A surface that mixes aromatic rings, small nonpolar side chains, exposed loop backbone and scattered charges poses an awkward chemical problem: a binder must cover the greasy parts without stranding polar groups away from water. Glutathione S-transferase P presented such a surface to a 72-residue helical minibinder. Every structure and every change in binding described here came from a computer prediction, and none was measured.

Target sequence: MPPYTIVYFPVRGRCEAMRLLLADQGQSWKEEVVTGDSWVKGSLKSTCLYGQLPKFEDGDLILYQSNAILRHLGRSLGLYGKDQKEAALVDMANDGVEDLRCKYVTLIYTKYEEGKDDYVKALPGHLKPFETLLSQNQGGKAFIVGDQISFADYNLLDLLLIHQVLAPGCLDNFPLLSAYVARLSARPKIKAFLSSPDHVNRPINGNGKQ

Starting binder: GPVVSEEMQAEAREAVKEAGSLEDFVDLFIIFGGGVGAAKKLDPEERKELDAFLDELRKIFQENMEERRRRQ

The two are predicted to dock like this:
Amino acid sequence: MPPYTIVYFPVRGRCEAMRLLLADQGQSWKEEVVTGDSWVKGSLKSTCLYGQLPKFEDGDLILYQSNAILRHLGRSLGLYGKDQKEAALVDMANDGVEDLRCKYVTLIYTKYEEGKDDYVKALPGHLKPFETLLSQNQGGKAFIVGDQISFADYNLLDLLLIHQVLAPGCLDNFPLLSAYVARLSARPKIKAFLSSPDHVNRPINGNGKQ
Amino acid sequence: GPVVSEEMQAEAREAVKEAGSLEDFVDLFIIFGGGVGAAKKLDPEERKELDAFLDELRKIFQENMEERRRRQ
């Protein structure tokens, strides 16, 4: 009874954060990989509440929206801060991660060649709020919020890792984010996941751009 | 034959015309780019062919979104 199934395309995309979360939390999950024929010609898209993947199964519970799935896992696995104040801050941090991820997706899929240089030039301004949040929490030596890992940390970690691929050295001027990525990546189950064939061979994006 | 079959190309063009959002379009891009790109067997000419097709889809999407704005 691994209760979890990720139904998604064969990319990291919006699911690598929840994969990192599940791996680090020692949870088993199943991957149901969706192909072009089953999505374009089949009925799967029409059965999805918003016509979108990922779809997530937790036993009889079916969820859509990658951030709703992360929050569900946060509630069920205790990854949502220690109290209501921290939970609000976790949500605030995660919404910031989503804002930058949307900008990243727009660049990758609609204007990579002509927009990449400007995006990379603007990137420090987009990263600074996360450095600031770390600086305000135990000198950046803990997590994005509080002293316990939350779903926002897994989402931020994935976001930072894919940005280091897009713009090597982008964290060089952000010592707390640099240390944060190193520290989280060194967690035994995250380290194992990041080096696994499944992760290594899964493309970041669906168009070959990174 | 072409990297994406002629039949699948036609289906993709129709699906992009029906895309109502950037998220719909991204999903289609993942399907047509990710499936072929995940195979990791494309030579440079095949990659160029795929990129040209994906760029065509992007242009169709942008024209569709502009047209929808004009109808509002």

All mutations were made in the binder, and each mutant was compared with the current lead, the best design up to that point.

The first mutant changed glutamate 11 to tyrosine in helix 1 and leucine 22 to phenylalanine in helix 2. Neither original residue had assignable contacts, because the starting design could not be placed reliably on the target. The result was a predicted loss. The mutant's placement was also uncertain, leaving no structural explanation, and the starting design remained the lead.

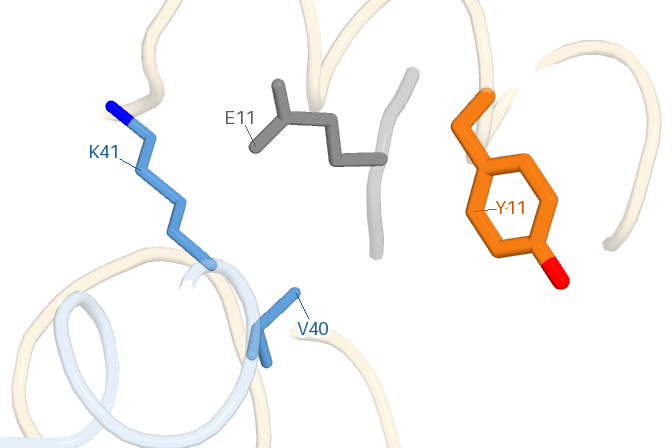
Glutamate 11 to tyrosine, with the old side chain in gray, the new one in orange and target Val40 and Lys41 in blue. Only one of the repeated predictions is pictured each time, with dashes for its possible hydrogen bonds; the discussion ignores those that don't recur across predictions.

Next, isoleucine 30 to phenylalanine in helix 2 was paired with arginine 58 to leucine in helix 3, again with no dependable starting contacts. This brought a predicted gain, and both mutations were carried forward. The binder now had a defined position, with Phe30 against target Phe9, Val11, Tyr109 and Gly206, and Leu58 against target Thr110. Burial of nonpolar surface probably helped, although neither mutation could be credited alone.

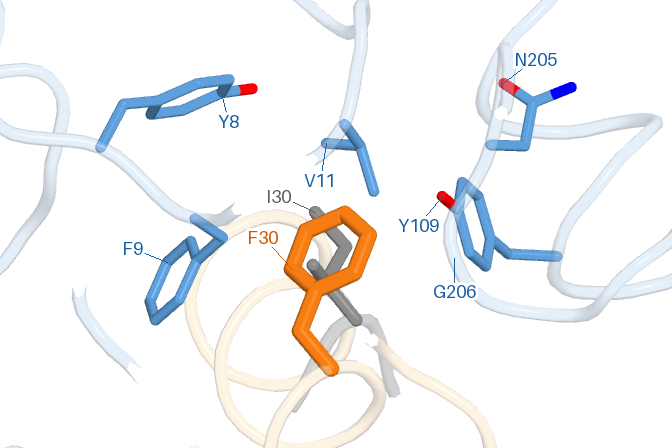
Isoleucine 30 to phenylalanine, with target Phe9, Val11, Tyr109 and Gly206.

Glutamate 23 to threonine and aspartate 24 to threonine altered neighboring acids in helix 2. Glu23 had formed a salt bridge with target Arg14, while Asp24 had paired with target Lys45 and hydrogen-bonded to target Gln52. A predicted loss followed, and the mutant could no longer be positioned with confidence. Neutral threonine cannot form salt bridges, so one or both acids probably helped to orient the binder.

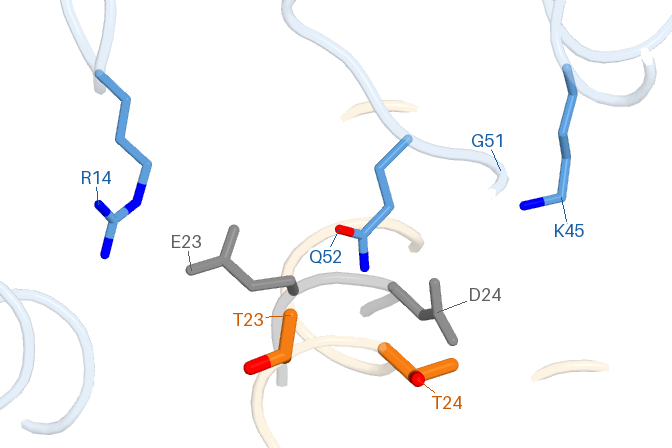
Glutamate 23 to threonine and aspartate 24 to threonine, with target Arg14, Lys45 and Gln52.

Another mutant combined leucine 22 to glutamine with leucine 58 to glutamine. In the current lead, Leu22 lay against target Val105 and Thr106, and Leu58 against target Thr110. The predicted loss was large, and no reliable binding arrangement remained. The methyl groups along this target helix presumably suited leucine better than a polar amide, which is costly to bury without hydrogen-bond partners.

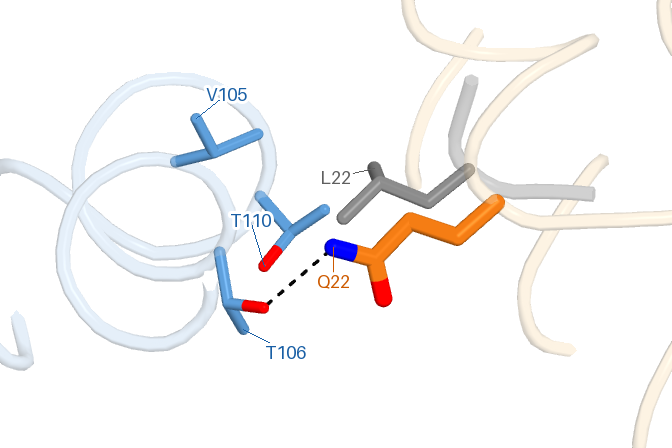
Leucine 22 to glutamine, with target Val105, Thr106 and Thr110.

Leucine 54 to arginine replaced a helix 3 residue that only grazed target Asn207. Predicted binding was essentially unchanged, so leucine stayed. Arg54 rested on that asparagine and hydrogen-bonded to its backbone, and binder Val36 picked up target Pro203. The new interactions may only have repaid the cost of restraining and partly dehydrating a long, charged side chain.

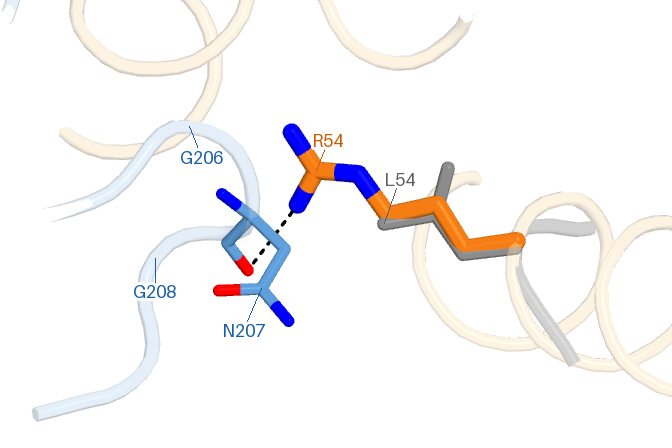
Leucine 54 to arginine, with target Gly206, Asn207 and Gly208.

Phenylalanine 29 to aspartate, in helix 2, came together with leucine 58 to phenylalanine. Phe29 had covered target Tyr109 and Asn207, and Leu58 had met target Thr110. This mutant showed a large predicted loss and had no trustworthy placement. A charge in place of a nonpolar contact was a plausible cause, as was crowding by the ring at position 58, but the two could not be separated.

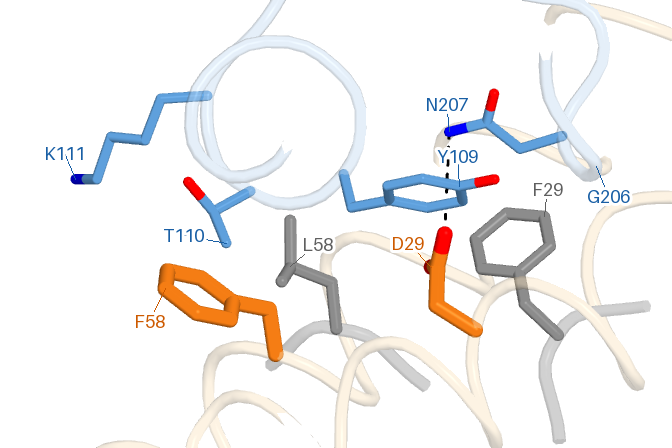
Phenylalanine 29 to aspartate and leucine 58 to phenylalanine, with target Tyr109, Thr110 and Asn207.

Aspartate 27 to threonine changed a helix 2 residue that leaned on target Phe9. The prediction showed neither gain nor loss, and the aspartate was retained. Thr27 reached both Phe9 and Trp39 of the target, while binder Ile31 lost its hold on that phenylalanine, suggesting an even trade.

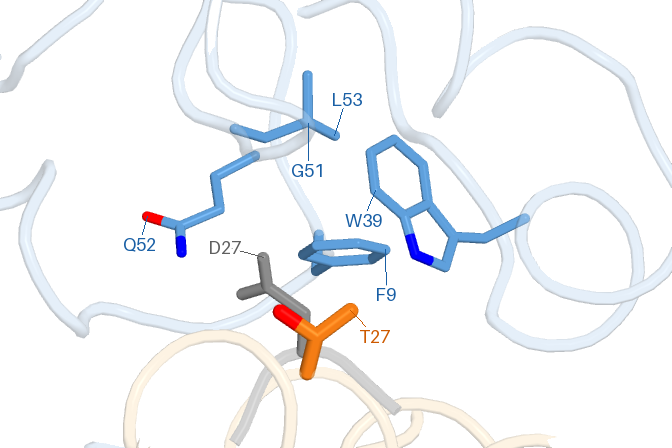
Aspartate 27 to threonine, with target Phe9, Trp39, Gln52 and Leu53.

In helix 1, methionine 8 to arginine replaced a side chain that scarcely reached target Asp37. Predicted binding stayed level, and the mutation was set aside. Arg8 did form a salt bridge with that aspartate, but ion pairs at the rim of an interface compete with water, which may explain why it added so little.

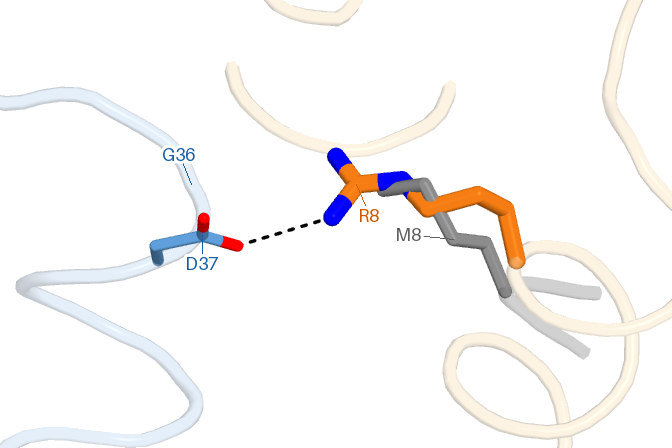
Methionine 8 to arginine, with target Gly36 and Asp37.

Isoleucine 31 to alanine and glycine 37 to leucine were then made together in helix 2. Ile31 had touched target Phe9, Gly36, Trp39 and Val40, whereas Gly37 had no consistent partner. A large predicted gain made this mutant the current lead.

Ala31 stayed against target Phe9 and Trp39 and formed a backbone-to-backbone hydrogen bond with target Gly36, while Leu37 reached target Pro203 and Asn207. Among other shifts, binder Asp27 gained a hydrogen bond to the backbone of target Leu53, and binder Phe30 exchanged target Gly206 for Gly13. The helix may have seated better while leucine covered more of the loop, though the pair did not reveal which mattered more.

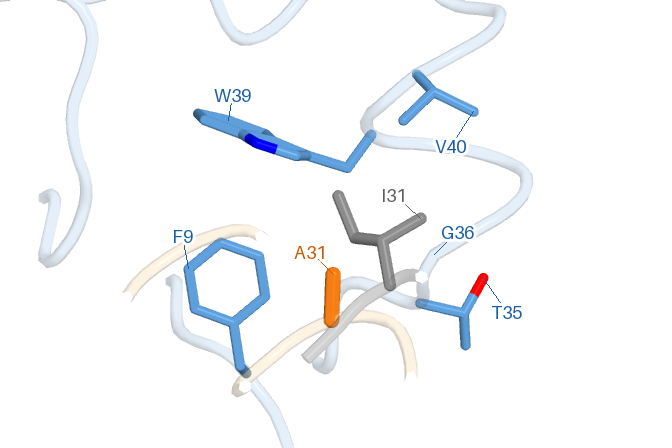
Isoleucine 31 to alanine, with target Phe9, Gly36, Trp39 and Val40.

In helix 3, leucine 54 to tyrosine accompanied glutamine 62 to lysine. Leu54 by now rested on target Asn207, and Gln62 only brushed target Thr110. The pair gave a predicted loss. Tyr54 kept the asparagine contact and hydrogen-bonded to the backbone of target Gly206, while Lys62 remained marginal. Despite some new contacts elsewhere, binder Gly34 lost its backbone hydrogen bond to that same glycine, and binder Asp27 lost its bond to target Leu53. The new interactions may have displaced better ones.

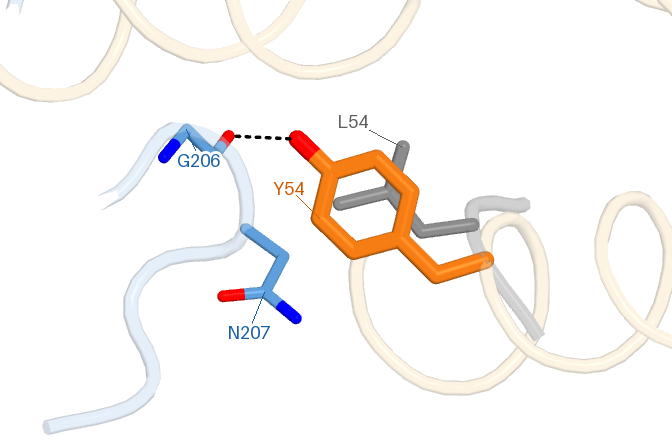
Leucine 54 to tyrosine, with target Gly206 and Asn207.

Phenylalanine 29 to isoleucine exchanged the ring that lay on target Tyr109 and Asn207 for a branched side chain. On its own it produced a large predicted gain and was carried forward. Ile29 kept both partners and added target Gly206, and binder Glu11 formed a salt bridge with target Lys41. Together with the earlier aspartate mutant, this suggested a nonpolar site where a compact shape fitted better than a broad ring.

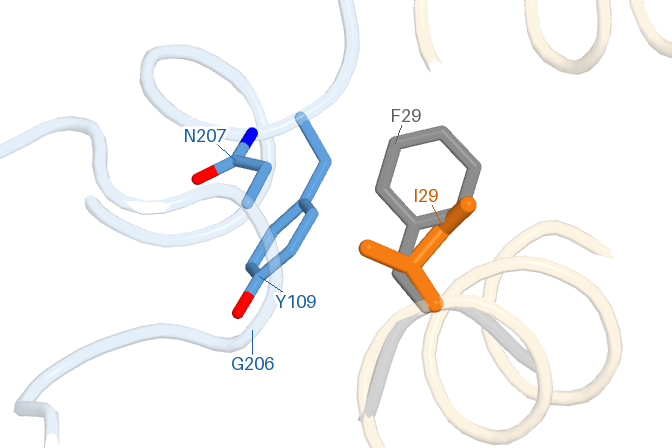
Phenylalanine 29 to isoleucine, with target Tyr109, Gly206 and Asn207.

Glycine 34 to proline was combined with leucine 37 to arginine, both in helix 2. Gly34 had shared a backbone hydrogen bond with target Gly206, and Leu37 had covered target Pro203 and Asn207. The outcome was a predicted loss. Pro34 touched target Pro10, Val11, Pro203 and Gly206, but the hydrogen bond disappeared, while Arg37 traded nonpolar packing for a bond to the backbone of target Asn207. Proline lacks an amide hydrogen and strains helices, so it was a likely liability, as was the missing leucine.

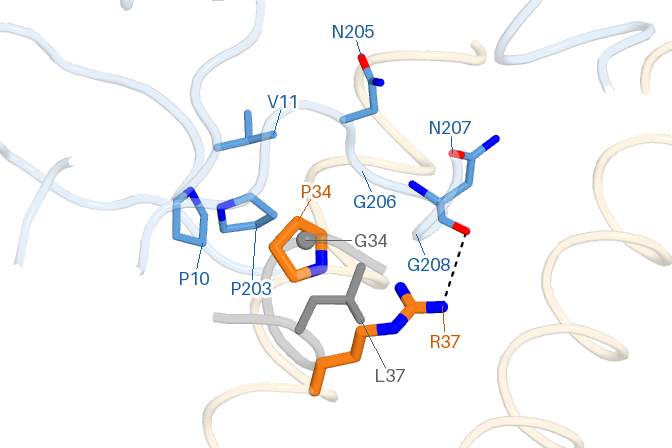
Glycine 34 to proline and leucine 37 to arginine, with target Pro10, Val11, Pro203, Gly206 and Asn207.

Alanine 31 to methionine lengthened the residue that touched target Phe9 and Trp39 and bonded to the backbone of target Gly36. No appreciable change was predicted, and alanine stayed. Met31 spread across target Phe9, Gly36, Asp37, Trp39 and Val40 but gave up the hydrogen bond. Wider packing apparently compensated, so small size was not a strict requirement here.

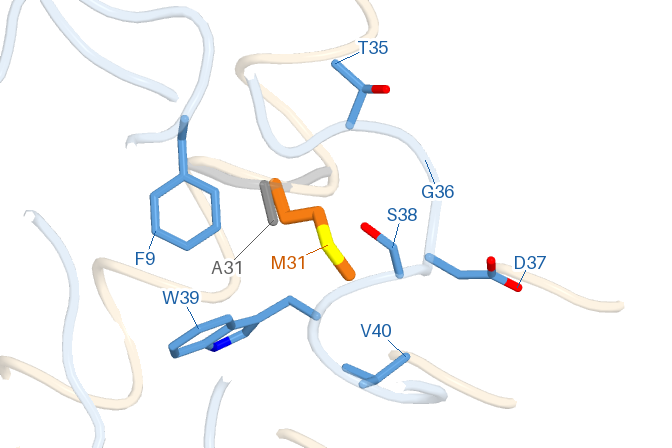
Alanine 31 to methionine, with target Phe9, Gly36, Asp37, Trp39 and Val40.

Leucine 37 to threonine shortened the side chain lying over target Pro203 and Asn207. This led to a predicted loss. Thr37 made only glancing contact with the proline. Alongside the glycine and arginine variants, the result suggested that this position needed both reach and nonpolar character.

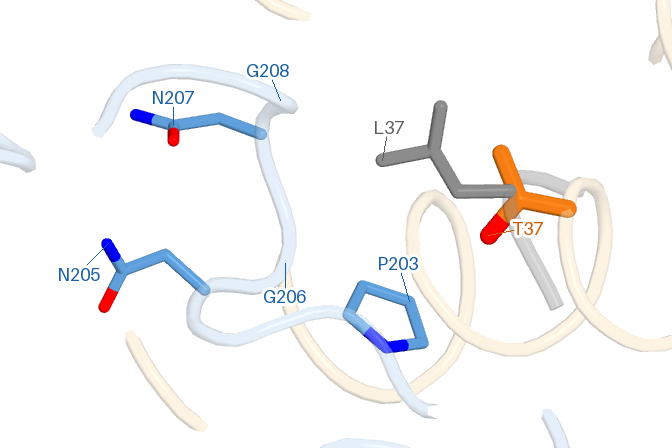
Leucine 37 to threonine, with target Pro203, Asn207 and Gly208.

Glycine 35 to phenylalanine put a ring at a helix 2 position that had hardly met target Pro10. The mutation was neutral in the prediction and was not kept. Phe35 settled against target Pro10 and Thr35, so there appeared to be room for it, but the contacts did not explain why it brought no benefit.

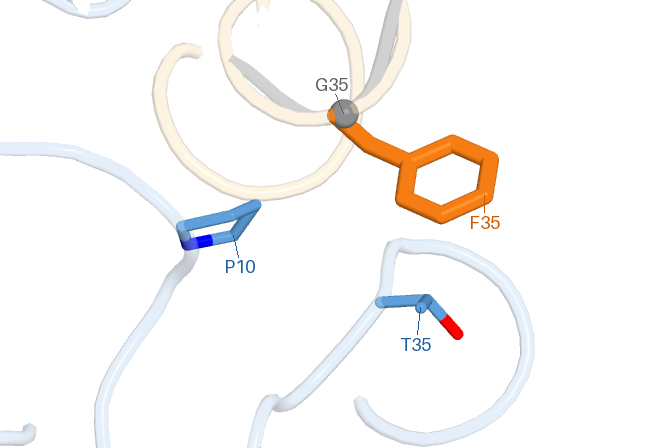
Glycine 35 to phenylalanine, with target Pro10 and Thr35.

Nearby, glycine 33 to alanine added a methyl group where the binder skimmed target Gly206. A predicted loss resulted. Ala33 still made little contact, but its neighbor Gly34 lost the backbone hydrogen bond to target Gly206. Although alanine usually stabilizes a helix, even this small addition may have hindered the close approach of the two backbones.

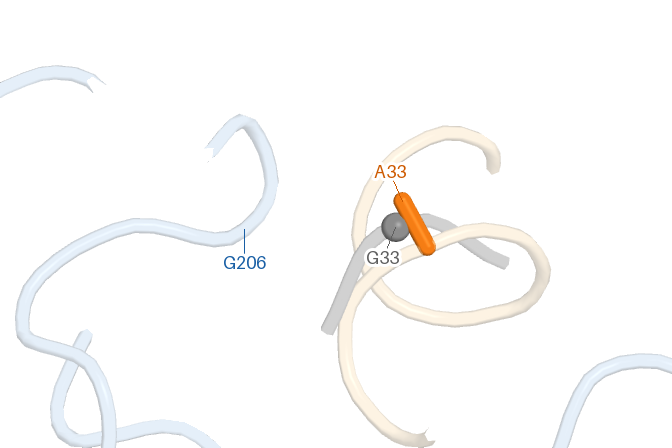
Glycine 33 to alanine, with target Gly206.

Phenylalanine 30 to serine replaced a ring that touched target Tyr8, Phe9, Val11, Gly13 and Tyr109. The mutant showed a predicted gain and became the current lead. Ser30 retained only target Phe9 and Val11, while binder Ala31 gained target Thr35 and binder Leu37 drew away from target Asn207. The contacts did not readily explain the gain, though a smaller residue may have relieved crowding. The earlier gain that accompanied phenylalanine might therefore have owed much to Leu58.

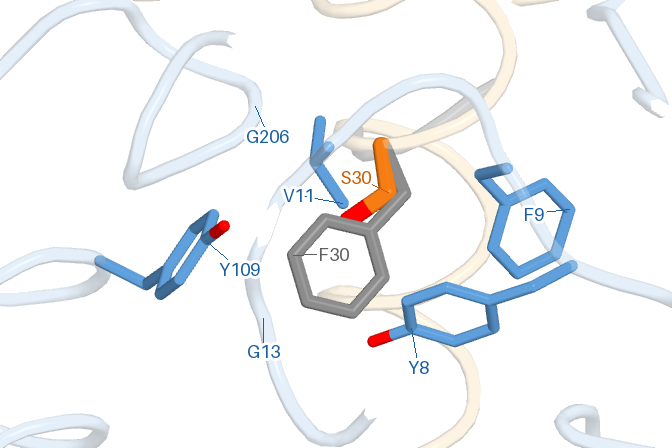
Phenylalanine 30 to serine, with target Tyr8, Phe9, Val11, Gly13 and Tyr109.

Arginine 47 to valine changed a helix 3 residue that lay against target Gly208 and hydrogen-bonded to its backbone. Predicted binding held about steady, and arginine was retained. Val47 found no lasting partner, which suggested that the arginine's interactions had contributed little overall.

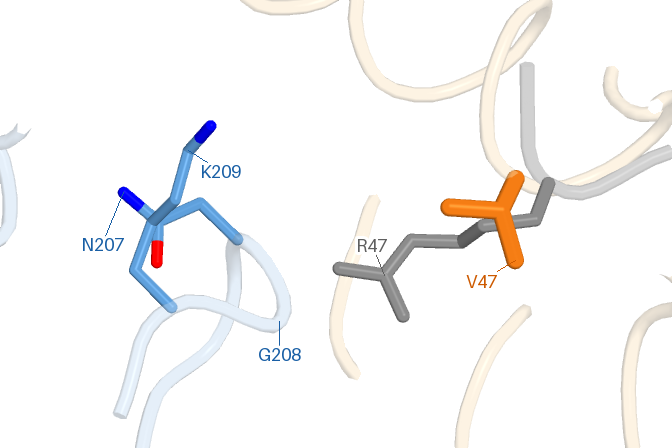
Arginine 47 to valine, with target Asn207, Gly208 and Lys209.

The best design of the series thus carried phenylalanine 29 to isoleucine, isoleucine 30 to serine, isoleucine 31 to alanine, glycine 37 to leucine and arginine 58 to leucine. It showed a large predicted gain over the start and had a confidently modelled interface.

Final binder: GPVVSEEMQAEAREAVKEAGSLEDFVDLISAFGGGVLAAKKLDPEERKELDAFLDELLKIFQENMEERRRRQ

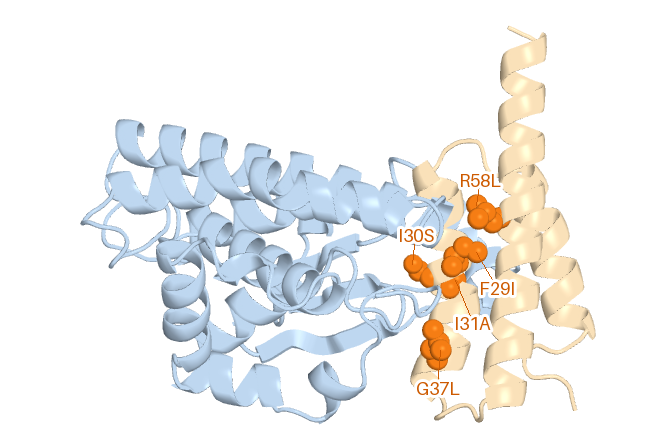
The whole final complex, with the target in pale blue, the binder in pale orange and side chains that differ from the start as orange spheres.

Against this target, the predictions favored an interface carried mainly by binder helix 2. The clearest preferences, each supported by a single mutation, were compact, nonpolar isoleucine at position 29 against target Tyr109, Gly206 and Asn207, serine over phenylalanine at position 30 beside target Phe9 and Val11, and leucine at position 37 to reach target Pro203. Glycines at binder positions 33 and 34 suited the backbone hydrogen bond to target Gly206, while position 31 accepted alanine or methionine. Paired mutations gave less direct support for leucines at binder positions 22 and 58, facing target Thr106 and Thr110, and for acids at positions 23 and 24, the latter meeting target Lys45 and Gln52.

The changes to avoid, by these predictions, were polar or charged replacements at nonpolar positions 22, 29, 37 and 58, removal of both acids, and added bulk that disturbed the bond to target Gly206. Extra contacts from binder positions 8, 35 and 54 brought no predicted gain, so the fit of the central helix appeared to matter more than how much of the target the binder touched.